Designing a minibinder against Mycoplasma pneumoniae thioredoxin

Target thioredoxin: MVTEIKSLKQLGELFASNNKVIIDFWAEWCGPCKITGPEFAKAASEVSTVAFAKVNVDEQTDIAAAYKITSLPTIVLFEKGQEKHRAIGFMPKAKIVQLVSQ

Starting binder, a 90-residue minibinder: GPISRADEEAIEEIIRELIDLMARGADDEETRRAFEKLYEVVERNDGKLTDDLRQRALNVARFHMRFHPDASPELRRVMRRLERRLERGQ

The predicted pose of the binder on its target:
């Protein structure tokens, strides 16, 4: 399941409860986001040990700014609250699964 | 031995407080006091925290540091001190 982040409180709760978190930063106007989002959701259905979340950068401008999101889509992996990997552009399911399985 | 139930509950309550403080934009002094409380409980339970509880405390501290780039020196110091304590583990 991919959690849609609608507030700082929700994001804080996600990090406080999960040691491995991966976030898809996206926007409605972003063409490649439309094909990455489904791939991200497929990866989430295959991997239950990682918290999958998505952040709409137009709705959560403070969150996007805090993580310095300047291109879309951007997928960020966190371990123990620390950013470990960042990828810009389309990412297929297989790569997402590989990334979170390391 | 294991951390007492009371101290475990105190850490969990302070973690919830810290998330709420961030969400409502609390000032640095209020946030610093909450982190000082967390540090005190973590310190007196050195070597007794479960991995889960230690990691949850570490995660919330790192969350605050991400969203407080302009934190006062006092708040920044307590957050970093706590992070160092929790990274070394037990």
């Amino acid at each position: 399941m991919v959690t849609e982040i609608k507030s700082l409180k929700q994001l804080g709760e996600l990090f406080a409860s999960n040691n491995k978190v991966i976030i898809d930063f996206w926007a409605e106007w972003c063409g490649p986001c439309k094909i990455t989002g489904p791939e991200f959701a497929k990866a989430a259905s295959e991997v239950s040990t990682v918290a999958f979340a998505k952040v709409n950068v137009d709705e959560q401008t403070d969150i996007a700014a805090a993580y310095k999101i300047t291109s879309l889509p951007t997928i960020v992996l966190f371990e123990k609250g620390q950013e470990k990997h960042r990828a810009i552009g389309f990412m297929p399911k297989a790569k997402i699964v590989q990334l979170v399985s390391q | 031995g294991p951390i007492s139930r009371a101290d475990e509950e105190a850490i969990e309550e302070i973690i919830r407080e810290l998330i709420d403080l961030m969400a409502r934009g609390a000032d640095d002094e209020e946030t610093r006091r909450a982190f000082e409380k967390l540090y005190e409980v973590v310190e007196r339970n050195d070597g007794k925290l479960t991995d889960d509880l230690r990691q949850r405390a570490l995660n919330v501290a790192r969350f605050h540091m991400r969203f407080h780039p302009d934190a006062s020196p006092e708040l920044r110091r307590v957050m970093r001190r706590l992070e160092r304590r929790l990274e070394r583990g037990q």

The site on the target includes a helical stretch from L8 to S17, a second helical patch made of D62, I63, A66 and Y67, the loop residues N18 and N19, and a turn at K80 and G81 flanked by the strand residues E79 and Q82. It offers both nonpolar surface and exposed backbone that can take part in hydrogen bonds.

The starting binder meets it with two helices. From helix 1, I19, M22 and A23 lie against target L8, K9, G12 and E13. From helix 3, Q55, N59 and R62 face the loops, while F63, R66 and F67 cover the more hydrophobic side.

All structures and binding changes here are computed by a model that rates predicted interfaces, and none is measured. Each mutant is made from, and compared with, the best design so far, called the template.

Mutant 1. P73E replaces a proline in binder helix 4 that has no steady contact with the target. Computed binding stays about the same. The glutamate makes no steady contact either, so the added charge probably has nothing on the target to act on. The starting design remains the template.

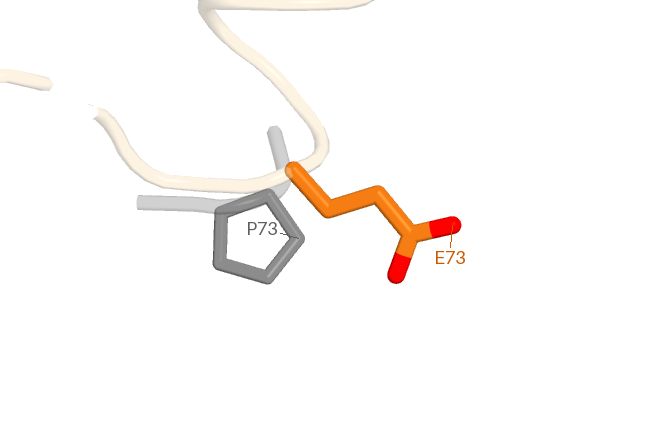
P73E, with the old side chain in gray and the new one in orange; target residues are blue in the close-ups, though none is near enough to appear here. Throughout, dashed lines are the polar contacts of just the one model drawn; the text goes by what most predictions agree on, which may be fewer bonds.

Mutant 2. Q55E puts a negative charge on binder helix 3, where the glutamine rests against target N19 and K80. The mutation is expected to make little difference. E55 keeps both contacts and adds a hydrogen bond to N19 and a salt bridge with K80. These look favorable, but their benefit may be offset by the cost of drawing a charged group partly out of water. The template is unchanged.

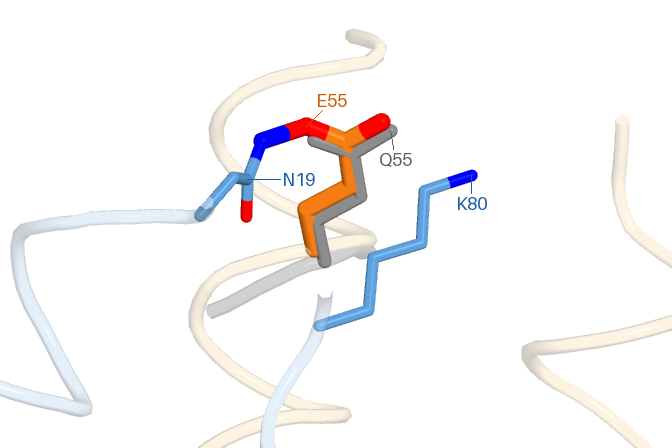
Q55E beside target N19 and K80.

Mutant 3. H64V swaps a histidine in binder helix 3, with no steady target contact, for a small hydrophobic residue. Computed binding goes up by a large margin. V64 has no steady contact either. Elsewhere, binder V60 now packs against target A16, and binder F67 loses touch with target L11. These small shifts do not explain so large a gain. One possibility is that valine fits better within the binder and helps seat helix 3, which carries most of the interface. H64V is carried forward in the new template.

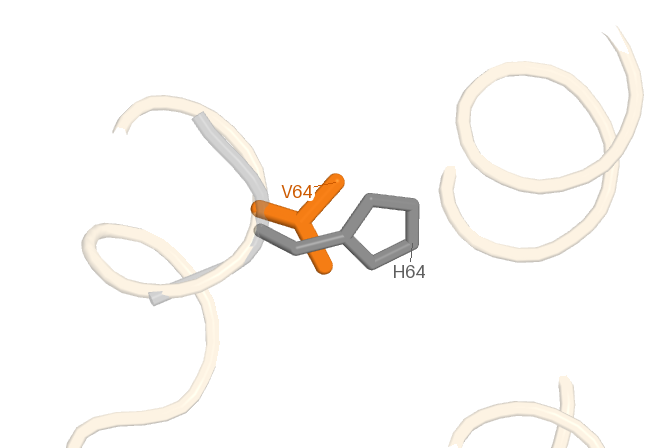
H64V, with no target residue close enough to be drawn.

Mutant 4. Q55N shortens the binder glutamine lying against target N19 and K80 by one methylene, keeping its amide. This is expected to help. N55 stays against both residues and hydrogen-bonds to N19. Nearby, binder D52 also bonds to N19, while binder N59 gives up a bond to it. Binder R56 gains a hydrogen bond to the backbone of target A16 and a contact with S17.

Glutamate at position 55 also bonded to N19, on the earlier template, with no predicted gain, so that bond alone is an unlikely cause. The shorter, neutral side chain may let this whole end of the helix settle against the target. The template now carries H64V and Q55N.

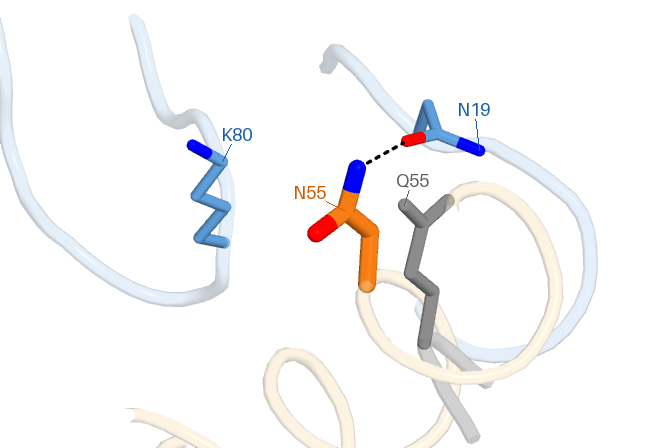
Q55N beside target N19 and K80.

Mutant 5. K37R exchanges one positive residue for another in binder helix 2, where the lysine has no steady contact with the target. Computed binding holds level. The arginine likewise stays clear of the target, and a conservative swap away from the interface presumably changes little. The mutation is not kept.

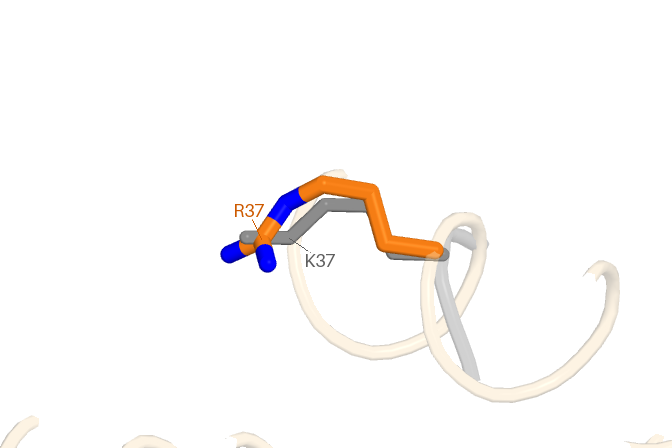
K37R, with no target residue within drawing range.

Mutant 6. D51E lengthens an acidic residue in binder helix 3 that only grazes target N19. No real change in binding is predicted. E51 also just brushes N19, so the extra reach seems to find no useful partner. The template keeps D51.

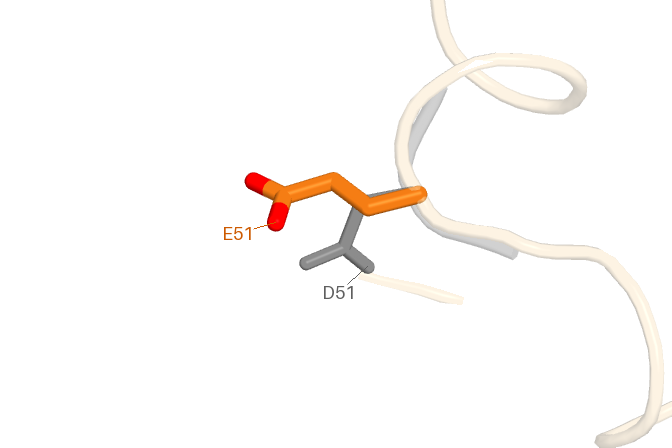
D51E, with no target residue near enough to be shown.

Mutant 7. F67R replaces the helix 3 phenylalanine that sits against target L8, I63, A66 and Y67. Computed binding goes down. R67 still touches L8 and A66 and forms a salt bridge with target D62, but it loses I63 and Y67. Binder R66 also loses its hydrogen bond to the backbone of target A66. The likely reason is that this patch suits a nonpolar ring, and a salt bridge at its edge does not repay the lost packing. F67 stays.

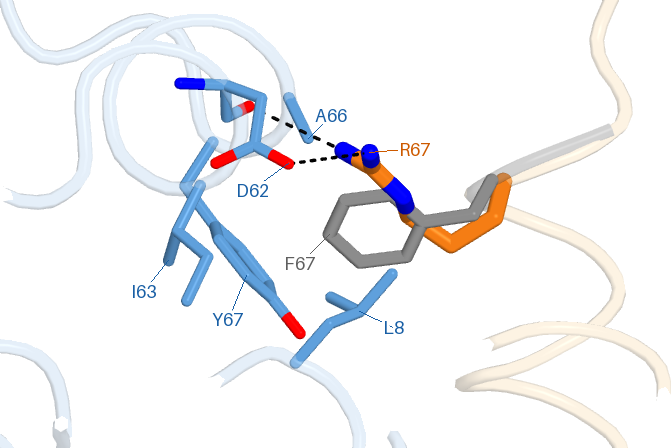
F67R among target L8, D62, I63, A66 and Y67.

Mutant 8. R66F puts an aromatic ring in place of the helix 3 arginine that lies against target A66 and Y67 and hydrogen-bonds to the A66 backbone. The swap is expected to hurt. F66 touches the same residues but has no group to donate the hydrogen bond. Farther along the helix, binder D52 and N55 lose their bonds to target N19 and binder R56 loses its bond to the A16 backbone, while binder N59 picks up a bond to N19. This suggests that the arginine helps hold the helix in position in a way that packing alone does not. The mutation is dropped.

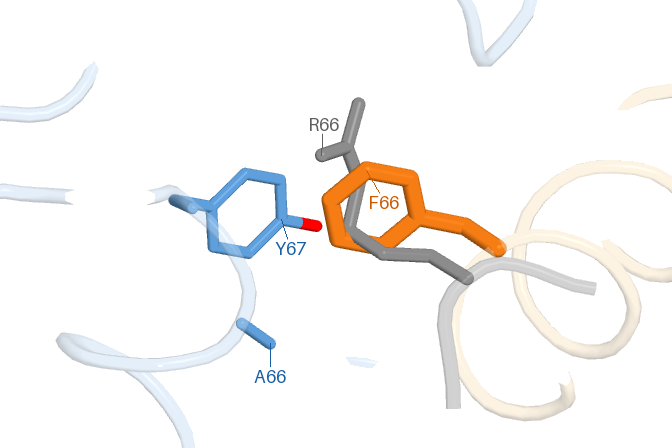
R66F next to target A66 and Y67.

Mutant 9. R62K keeps the positive charge at a helix 3 position where arginine hydrogen-bonds to the backbone of target K80 and lies against G81 and Q82. Computed binding is essentially unchanged. K62 retains only the G81 contact. Binder N59 loses its bond to the target F15 backbone and its packing against K80, while binder R16 gains a contact with target A16. The particular contacts of R62 therefore seem dispensable, at least while the charge is preserved. The template keeps the arginine.

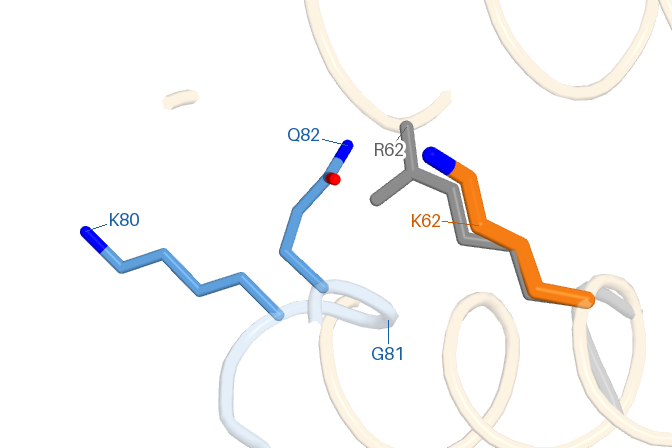
R62K beside target K80, G81 and Q82.

Mutant 10. R16E reverses the charge of a binder helix 1 residue that hydrogen-bonds to target S17. Predicted binding falls. E16 loses that bond and sits close to target E13, which is also negative. The bonds from binder D52 and N55 to target N19 disappear, as does the one from binder R56 to the A16 backbone. Repulsion from E13, together with the lost bond to S17, plausibly disturbs this edge of the interface. R16 is retained.

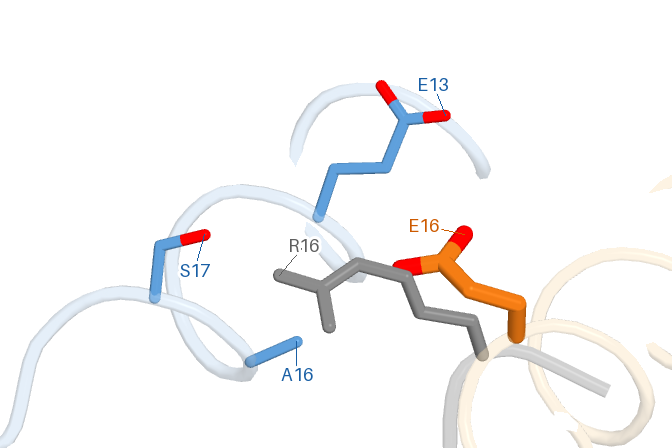
R16E near target E13, A16 and S17.

Mutant 11. N59W places the largest side chain in the middle of binder helix 3. The asparagine there packs against target F15 and K80 and hydrogen-bonds to the backbone of F15, N18, N19, K80 and G81. Computed binding drops steeply. The model cannot place this mutant on the target with confidence, so there are no reliable new contacts to describe. A small amide can both donate and accept hydrogen bonds in the space between the target's loops, whereas tryptophan is probably too bulky and cannot reproduce that pattern. The template keeps N59.

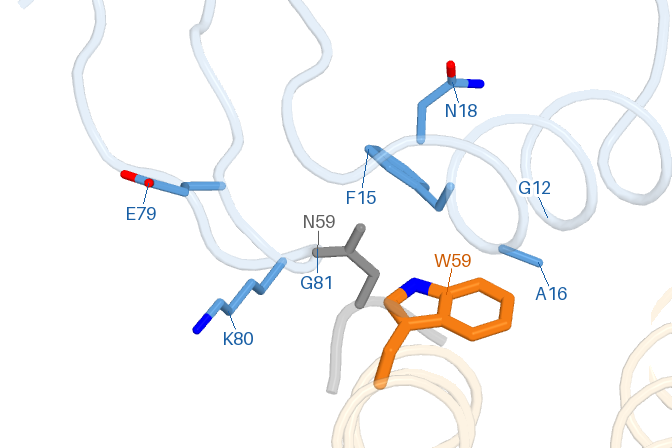
N59W with target G12, F15, A16, N18, E79, K80 and G81.

Mutant 12. R62E makes a negative residue of the binder arginine that bonds to the target K80 backbone and touches G81 and Q82. This is expected to hurt badly. No trustworthy bound arrangement emerges for the mutant. Since lysine is tolerated here even without the hydrogen bond, charge is the likelier explanation. A carboxylate would be poorly matched to the backbone carbonyl oxygens of the turn, and the target has acidic residues nearby in the sequence, E79 and E83. The mutation is discarded.

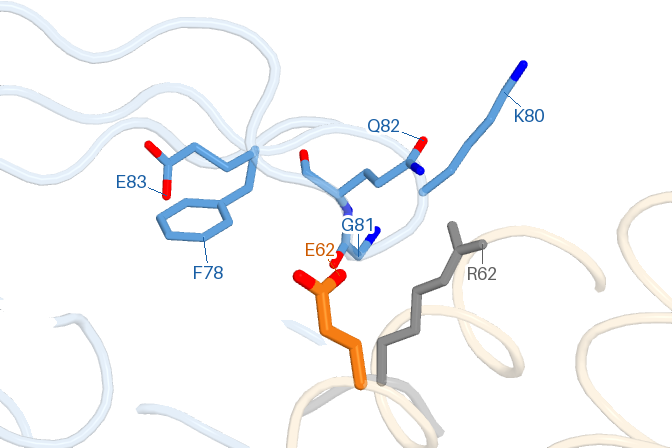
R62E laid onto the template's pose, with target F78, K80, G81, Q82 and E83.

Mutant 13. R56N shortens a helix 3 residue that hydrogen-bonds to the backbone of target A16 and runs along A16, S17 and N18. Computed binding goes down. N56 preserves the bond and the contact with A16 but no longer reaches S17 or N18. Binder D52 and N55 let go of target N19, and binder N59 gains a bond to N19 while losing one to the K80 backbone. The backbone bond at position 56 is apparently not enough, and arginine's length, and perhaps its charge, seem to matter at the end of this target helix. R56 stays.

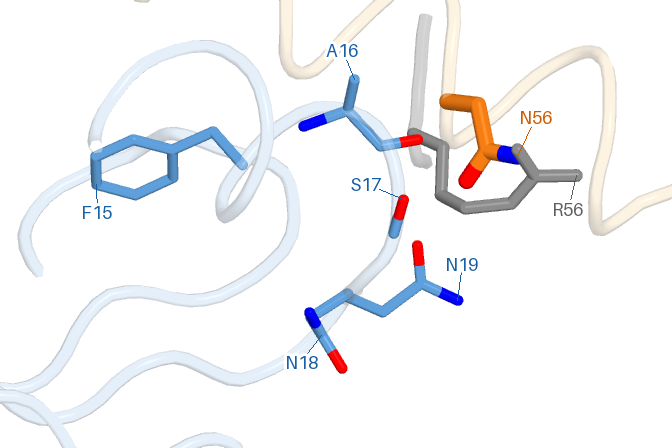
R56N beside target F15, A16, S17, N18 and N19.

Mutant 14. F67Y adds a hydroxyl to the binder ring that rests on target L8, I63, A66 and Y67. Computed binding goes down sharply. The new tyrosine keeps L8 and A66 but, like arginine before it, loses target I63 and Y67, and it gains no hydrogen bond. The patch probably has little room for a longer side chain with a polar tip. That tyrosine fares even worse than arginine may reflect its rigidity and the lack of a compensating salt bridge. The template keeps F67.

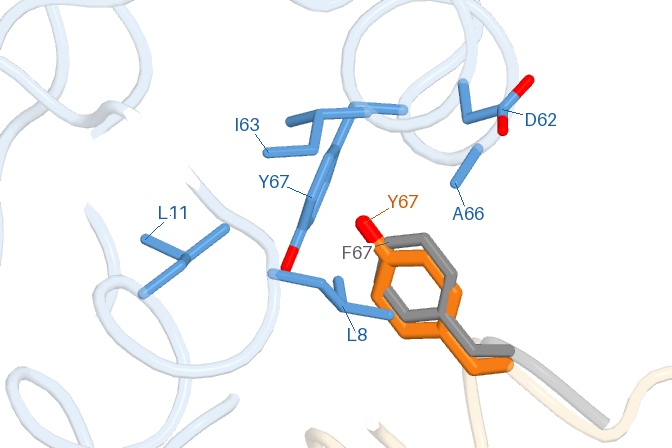
F67Y among target L8, L11, D62, I63, A66 and Y67.

Mutant 15. R66G removes the binder side chain that packs against target A66 and Y67 and bonds to the A66 backbone. The mutation is expected to hurt. G66 has no steady target contact. As with R66F, binder D52, N55 and R56 lose their hydrogen bonds and binder N59 gains one to target N19. The missing arginine bond is the likely common cause, and glycine may also loosen the helix. It is not carried forward.

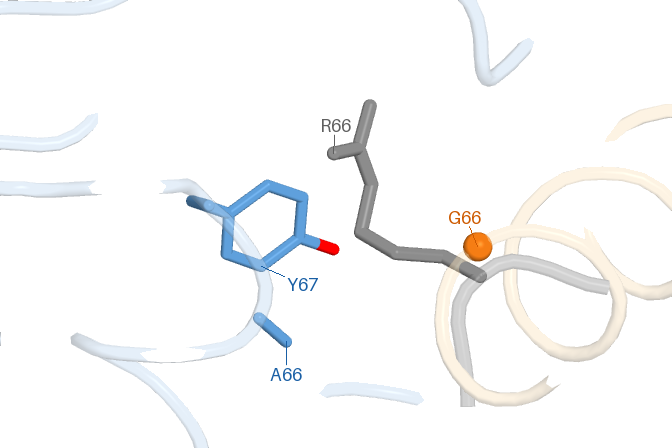
R66G next to target A66 and Y67.

Mutant 16. L58R brings a positive charge to a helix 3 position where leucine lies against target K80. Predicted binding weakens. R58 still touches K80 and hydrogen-bonds to target N19, but its charge sits close to that of the lysine. Binder N55 loses its K80 contact, and both it and binder D52 lose their bonds to N19, which binder N59 now bonds to. Repulsion and crowding probably outweigh the new bonds, whereas leucine can rest on the lysine's hydrocarbon stem without a charge penalty. L58 remains.

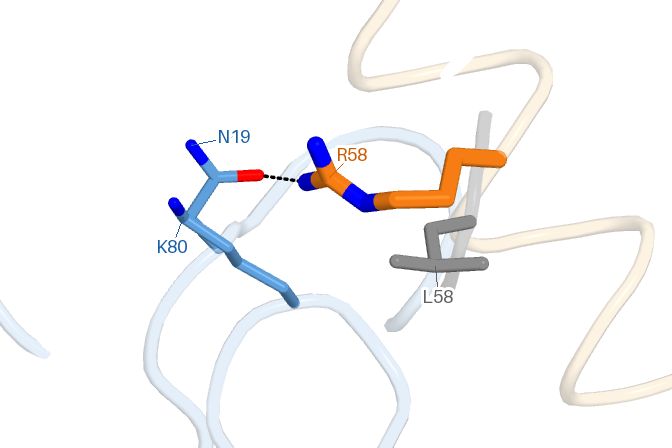
L58R beside target N19 and K80.

Mutant 17. D52Y replaces the helix 3 aspartate that hydrogen-bonds to target N19 with a large aromatic residue. Computed binding barely moves. Y52 makes no steady target contact. Binder N55 loses its bond to N19 as binder N59 gains one, and the packing of binder R56 on target S17 and of N59 on target F15 is lost. The bonds to N19 thus look exchangeable, so their loss is unlikely to be the whole reason for the declines in earlier mutants. The template is left as it is.

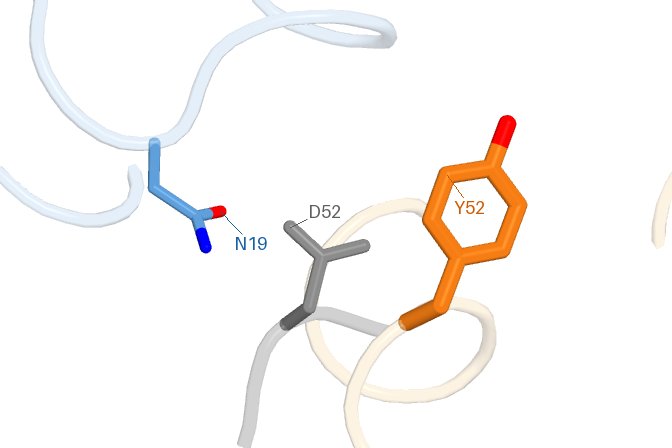
D52Y near target N19.

Mutant 18. R66M substitutes a long, flexible, uncharged side chain for the binder arginine that touches target A66 and Y67 and bonds to the A66 backbone. Computed binding goes down. M66 packs against both residues but cannot make the bond. Binder F67 loses contact with target Y67, while binder N59 gains one with G81. Phenylalanine, glycine and methionine all fall short here, which points to arginine's charged, hydrogen-bonding tip as the useful feature. The mutation is not adopted.

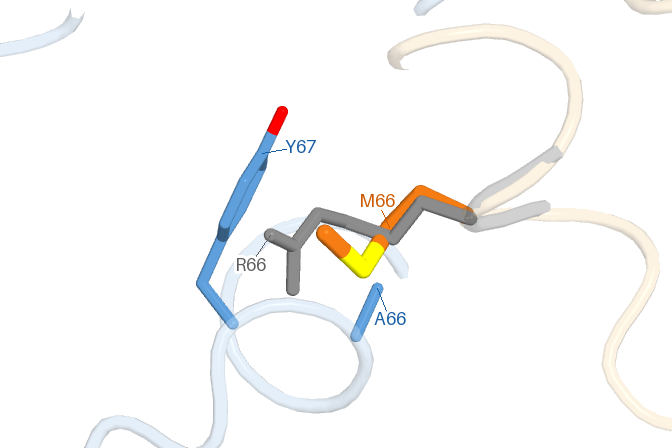
R66M next to target A66 and Y67.

The best design overall is mutant 4, which carries H64V and Q55N. Its interface is predicted with confidence, and its computed binding is far better than that of the starting design.

Final binder: GPISRADEEAIEEIIRELIDLMARGADDEETRRAFEKLYEVVERNDGKLTDDLRNRALNVARFVMRFHPDASPELRRVMRRLERRLERGQ

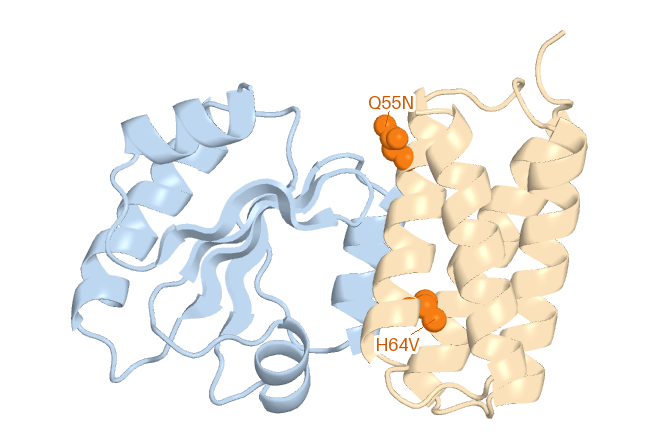
The whole final complex, with the target in pale blue, the binder in pale orange and the side chains that differ from the start as orange spheres.

For this target, the predictions favor a binder whose helix 3 is hydrophobic at one end and polar at the other. At the hydrophobic end, binder position 67 does best with phenylalanine against target L8, I63, A66 and Y67, and position 66 with arginine reaching the A66 backbone. Binder F63 covers target L8, L11, G12 and F15, with I19, M22 and A23 from helix 1 alongside, though the importance of these binder residues is untested.

Toward the polar end, the predictions favor asparagine at binder position 59 to bond with the backbone of the target's loops, and a short neutral amide at 55 beside N19 and K80. They also favor a long arginine at 56, arginine or lysine at 62, leucine at 58 and arginine at 16. Valine at 64 gives the largest computed gain without steadily touching the target, so positions behind the interface deserve attention too.

The changes to avoid, by the same predictions, are bulk at 59, a polar or charged tip at 67, loss of arginine at 56 or 66, negative charge at 16 or 62, and positive charge at 58. The mutations tried at 37, 51, 52 and 73 matter little, and a new salt bridge does not by itself raise computed binding.